Target, the lysozyme inhibitor LprI-like N-terminal domain-containing protein from Mesorhizobium: MRRILVSACLAVLAAGSVAHAQECDRNDDSQQMMNICADADYKSADAKLNKAYQELISASDAKARKLLQTAQRAWIAFRDAECSYSAADSEGGSIYPMLISECLTRLTDDRTKQLTADSTCAEGDVSCASPDEDESGDIQ

Starting design, a 63-residue minibinder: QFNEEDDSENLSEEEKADLREERERYYDFYANGARGPYSQGYAKQIKKMTLSQFRDFLEEILQ

Here is the predicted structure of the unmutated complex.
Amino acid sequence: MRRILVSACLAVLAAGSVAHAQECDRNDDSQQMMNICADADYKSADAKLNKAYQELISASDAKARKLLQTAQRAWIAFRDAECSYSAADSEGGSIYPMLISECLTRLTDDRTKQLTADSTCAEGDVSCASPDEDESGDIQ
Amino acid sequence: QFNEEDDSENLSEEEKADLREERERYYDFYANGARGPYSQGYAKQIKKMTLSQFRDFLEEILQ
Repeated sequence: MRRILVSACLAVLAAGSVAHAQECDRNDDSQQMMNICADADYKSADAKLNKAYQELISASDAKARKLLQTAQRAWIAFRDAECSYSAADSEGGSIYPMLISECLTRLTDDRTKQLTADSTCAEGDVSCASPDEDESGDIQ
Repeated sequence: QFNEEDDSENLSEEEKADLREERERYYDFYANGARGPYSQGYAKQIKKMTLSQFRDFLEEILQ
């Protein structure tokens, strides 16, 4: 008794030949790959910000936590609006996702530095001297 | 300094002035606004482009 059942259950299709899998290849200089890599960089920067934020929240009393949550919500809205405004000339172009991601990354990294400086000062050391001057080589 | 070599074949003086203003605006955003590794790479290229090359670059990237 032998039957070959074709199980044809077919599925459907895997049509999912997926092209580029979403892995960032930094040796590929096509605009599409640069968009993918810039998005990955943004996701990494966003994860670092979320970590700094959660550490600061955990170290805060209830009043400070509420103020920080309010400030962060306003800052997220600012970040998204500023990058949309700044990149508006490129909207619709193939470069646009990359520019949005890089703008978001820059603002997100700056915010992480702000929150990390606050976290350092939260150790009860009131002599937290944020440098009043940035010593980067840029001229203000 | 932007590249001021005039290799224009058919650009009017008005078109050149518009392209100079546009080149400055795109450069500033790529170099200082977005300021990521890829946009800074494009900013360096823009500084070396003639106006004709910049127009061709825009047509390529904004498609």

The site on the target combined nonpolar helical residues (Met34, Ile95, Met98, Leu99), charged helical residues (Asp89, Glu102, Arg106) and loops around Asp29 and Ser94. All structures and effects were computed from structure predictions, not measured.

The first mutant, Gly41→Arg in binder helix 2, greatly improved predicted binding. The starting design could not be placed reliably on the target, whereas Arg41 formed a salt bridge with target Asp29, which probably helped to anchor the helix. This mutant became the best design so far.

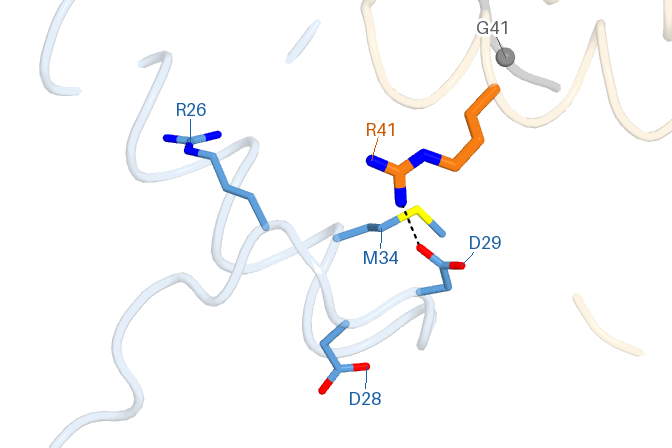
Gly41→Arg, with the old residue in gray, the new side chain in orange and target Arg26, Asp28, Asp29 and Met34 in blue. Here and below, any dashes link polar atoms that lie close in one sampled model; the discussion ignores those that don't recur across predictions.

Tyr38→His, also in helix 2, was expected to hurt substantially. The tyrosine had hydrogen-bonded to target Arg26 and rested against Met34, Cys37, Ala38, Met98 and Glu102. With the smaller, more polar ring, no dependable binding mode emerged.

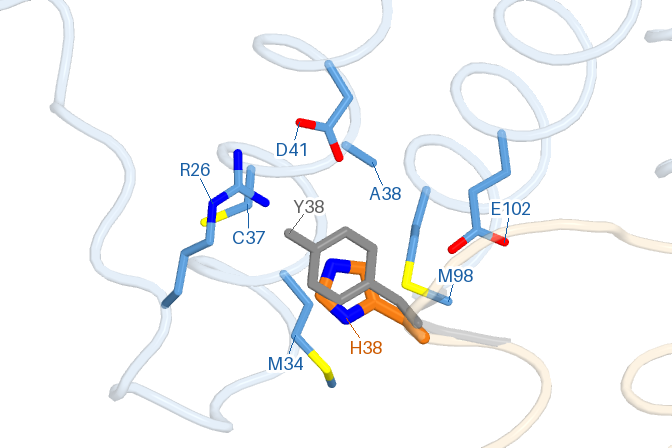
Tyr38→His beside target Arg26, Met34, Met98 and Glu102.

Combining Tyr38→Gly with Tyr42→Phe sharply reduced predicted binding. The pair removed the ring at 38 and the Tyr42 hydroxyl, which had hydrogen-bonded to target Gln31. The binder's placement became uncertain, and the two effects could not be separated.

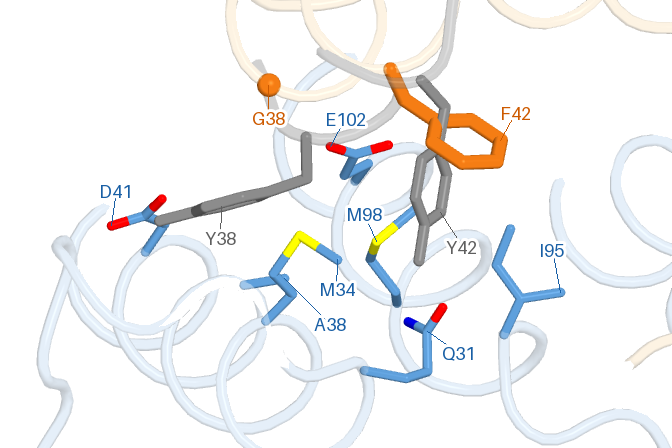
Tyr38→Gly and Tyr42→Phe, laid onto the earlier pose, near target Gln31, Met34, Ile95 and Met98.

Leu62→Tyr, in helix 3, reduced predicted binding. Tyrosine kept leucine's packing against target Ser90 and added a hydrogen bond to it and contact with Ile95. However, binder Phe29 lost contact with target Ser86, suggesting that the larger ring was accommodated at a cost elsewhere.

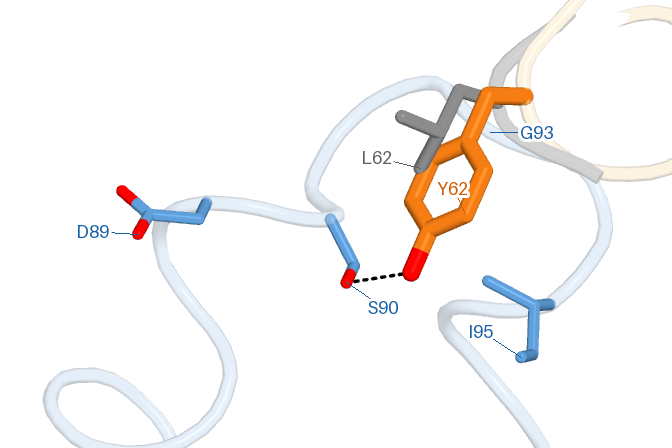
Leu62→Tyr with target Asp89, Ser90, Gly93 and Ile95.

Predicted binding fell steeply with the neighboring substitution Ile61→Arg. Isoleucine had lain against target Ile95 while its backbone hydrogen-bonded to Ser94 and Ile95. The mutant had no reliable pose, perhaps because a long, charged side chain suited this nonpolar contact poorly.

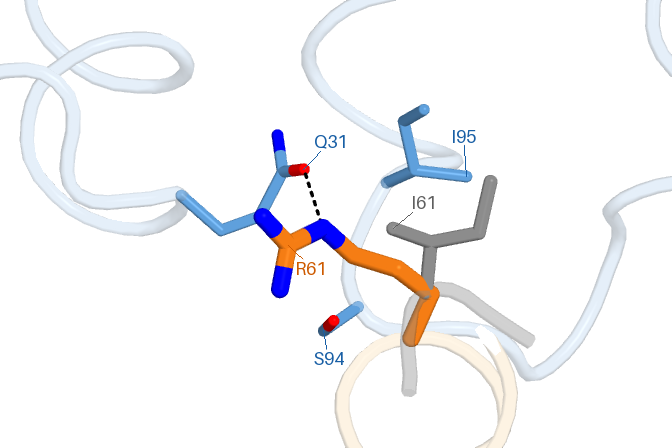
Ile61→Arg near target Gln31, Ser94 and Ile95.

The double mutant Gly36→Thr with Tyr38→Gly was expected to bind far less well. Gly36, in a binder loop, had only grazed target Glu102, while Tyr38 had packed broadly. The added bulk in the loop, the missing ring or both may have left the pose uncertain.

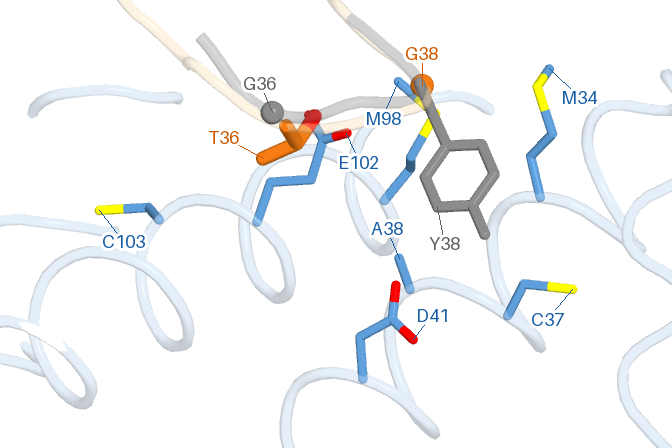
Gly36→Thr and Tyr38→Gly, laid onto the earlier pose, near target Met34, Met98, Glu102 and Cys103.

Arg41→Asn strongly reduced predicted binding. Short, neutral asparagine could not reproduce the salt bridge to target Asp29, and the binder lacked a convincing position.

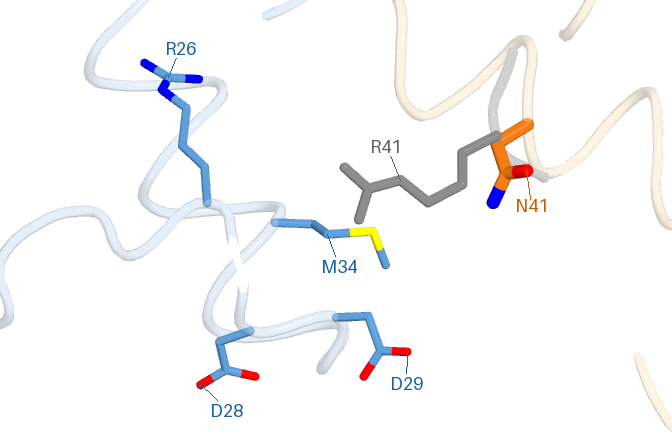
Arg41→Asn with target Arg26, Asp28, Asp29 and Met34.

Arg41→Leu also caused a large predicted loss. Leucine offered no charge to target Asp29, and the pose was again unresolved. Alongside glycine and asparagine, it suggested that this position depended on arginine's charge, reach or both.

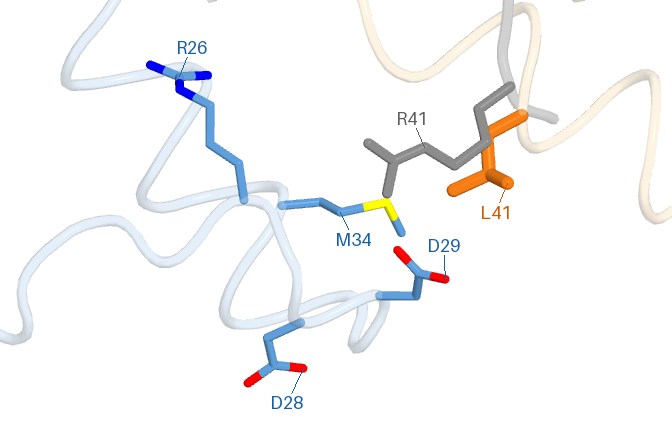
Arg41→Leu with target Arg26, Asp28, Asp29 and Met34.

With Tyr38→Asp, predicted binding was much reduced. A ring that had contacted target Met34 and Met98 gave way to a carboxylate, possibly repelled by target Asp41 and Glu102, and no trustworthy pose remained.

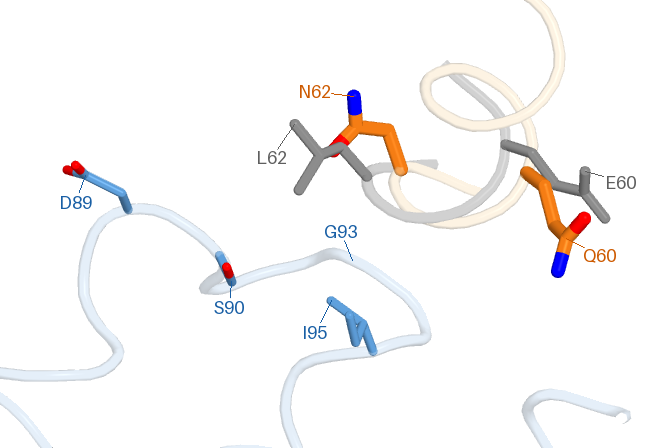
Glu60→Gln and Leu62→Asn near target Asp89, Ser90, Gly93 and Ile95.

Correction of order: the Tyr38→Asp mutant just described was tried after the double mutant Glu60→Gln with Leu62→Asn, which left predicted binding essentially unchanged. In that double mutant, a marginal contact of residue 60 with target Ser94 became a backbone hydrogen bond, and binder Tyr38 gained a hydrogen bond to target Asp41. Residue 62 stopped packing against target Ser90, and binder Ile61 lost its backbone bond to target Ile95. Gains and losses apparently balanced, and neither this pair nor Tyr38→Asp was retained.

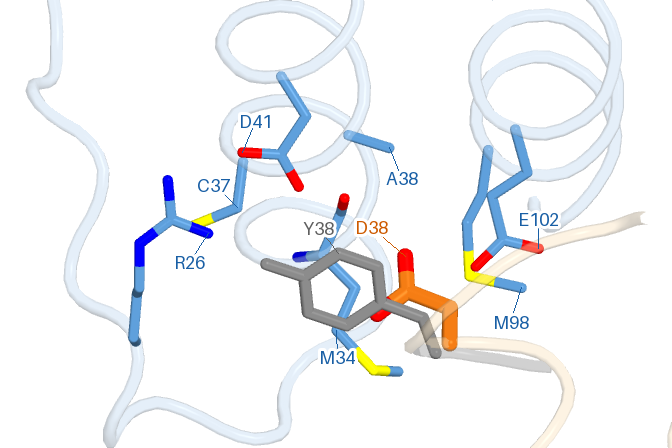
Tyr38→Asp, laid onto the earlier pose, near target Met34, Asp41, Met98 and Glu102.

Tyr42→Leu, in helix 2, was expected to hurt considerably. Tyrosine had hydrogen-bonded to target Gln31 and packed against Gln31, Met34, Ile95 and Met98. Leucine gave no reliable pose, implying that nonpolar character alone was insufficient.

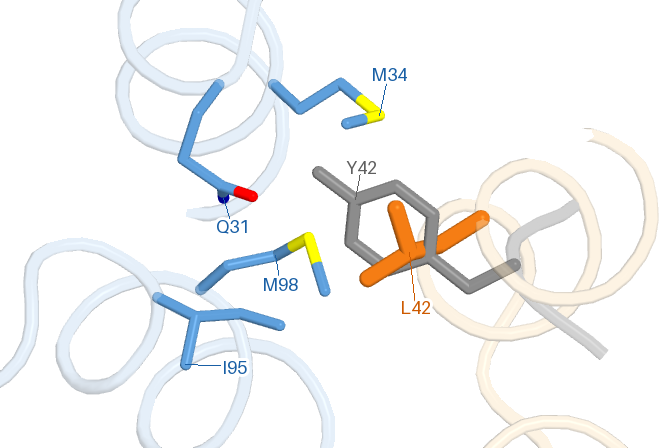
Tyr42→Leu among target Gln31, Met34, Ile95 and Met98.

Gly33→Arg, in helix 1, improved predicted binding. Both residues only brushed target Arg106, so the contacts did not explain the gain. The best design so far now carried Arg33 and Arg41.

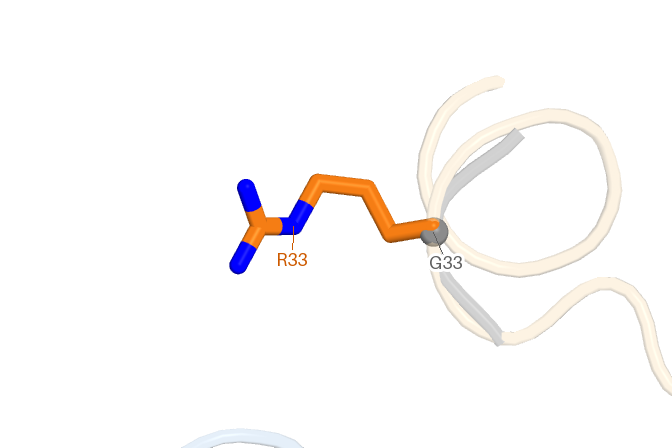
Gly33→Arg, with no target residue close enough to be drawn.

On that background, Tyr30→Phe with Tyr38→Gly was expected to help, and both were carried forward. In helix 1, residue 30 kept its contact with target Ile95 but not Leu99. Gly38 retained only the backbone hydrogen bond to target Glu102. Binder Arg41 gained packing against target Asp29, while binder Arg25 lost its salt bridge to Asp89 and binder Phe29 its contact with Ser86. These changes, mostly losses, did not explain the improvement. Glycine's better showing here could have reflected Phe30, Arg33 or the absence of its earlier partner substitutions.

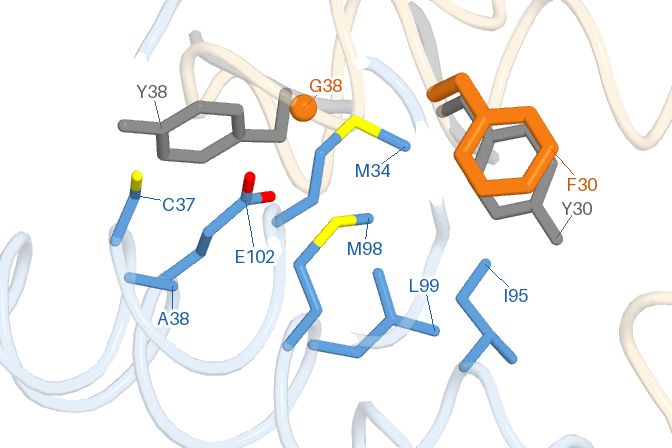
Tyr30→Phe and Tyr38→Gly near target Met34, Ile95, Leu99 and Glu102.

Leu62→Ile made no appreciable difference to predicted binding and was not kept. Packing against target Ser90 loosened, and binder Glu60 lost its backbone bond to target Ser94. In possible compensation, binder Arg25 regained its salt bridge to target Asp89 and binder Ile61 met target Gln31.

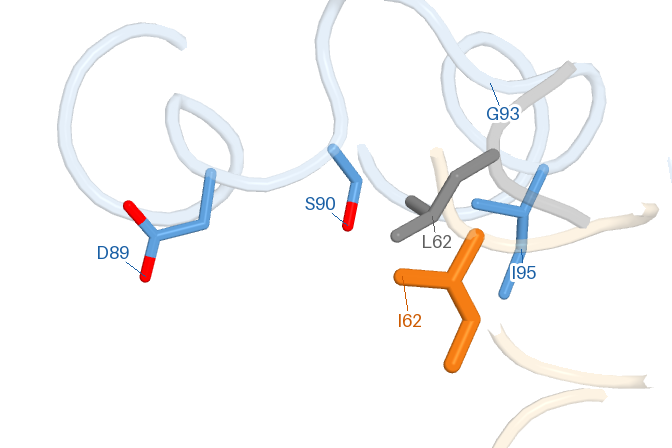
Leu62→Ile with target Asp89, Ser90, Gly93 and Ile95.

Predicted binding improved with Tyr26→Trp, in helix 1. Tyrosine had made no consistent contact, whereas the larger indole lay against target Asp89, and the salt bridge from binder Arg25 to that residue returned. Tryptophan's extra reach may have steadied this edge of the interface, and it joined the best design so far.

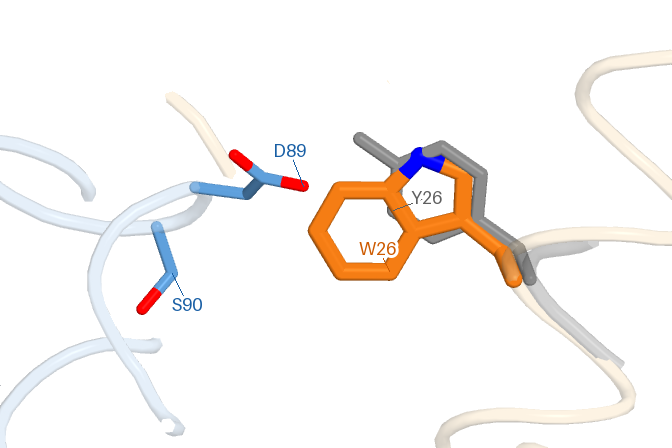
Tyr26→Trp beside target Asp89 and Ser90.

Leu62→Glu greatly reduced predicted binding. Glutamate gave up the packing against target Ser90 and merely skimmed Gly92 and Gly93, while binder Trp26 lost contact with target Asp89. Because neutral replacements had cost less, repulsion from Asp89 was a plausible cause.

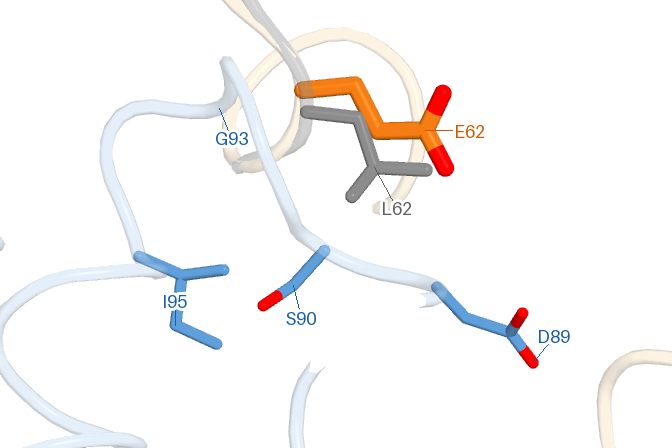
Leu62→Glu with target Asp89, Ser90, Gly93 and Ile95.

The best design overall carried Tyr26→Trp, Tyr30→Phe, Gly33→Arg, Tyr38→Gly and Gly41→Arg. Its interface was confidently modelled, and its predicted binding far exceeded that of the start.

Final design: QFNEEDDSENLSEEEKADLREERERWYDFFANRARGPGSQRYAKQIKKMTLSQFRDFLEEILQ

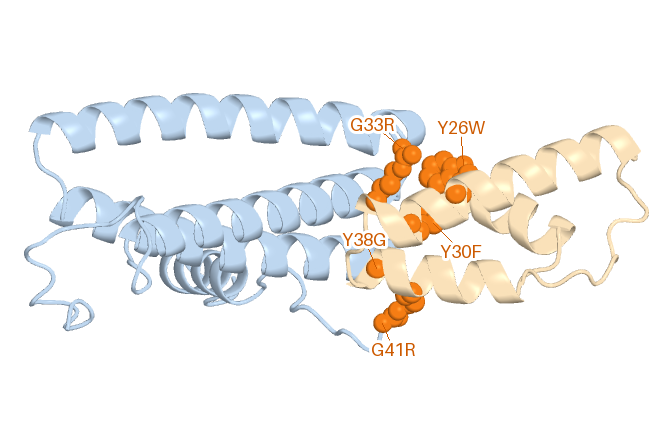
The final complex, with the target in pale blue, the binder in pale orange and side chains that differ from the start as orange spheres.

Overall, the predictions favored arginine at binder position 41, which in the final complex lay against target Asp29 and Met34 and hydrogen-bonded to the Arg26 backbone. They also favored Tyr42, spanning target Gln31 and the nonpolar patch, and Ile61, packed against target Ile95 and paired with the backbone there. In helix 1, the preferred design set Trp26 and Arg25 against target Asp89, Phe29 against Leu99, and Phe30 against Ile95 and, in the final model, Leu99. Backbone hydrogen bonds linked binder Arg33 and Ala34 to target Arg106, and binder Gly38 and Ser39 to target Glu102. Position 62 suited leucine or isoleucine, and glycine at 38 was favored only alongside Phe30 and Arg33. The predictions disfavored glycine, asparagine or leucine at 41, histidine or aspartate at 38, leucine at 42, arginine at 61, and tyrosine or especially glutamate at 62.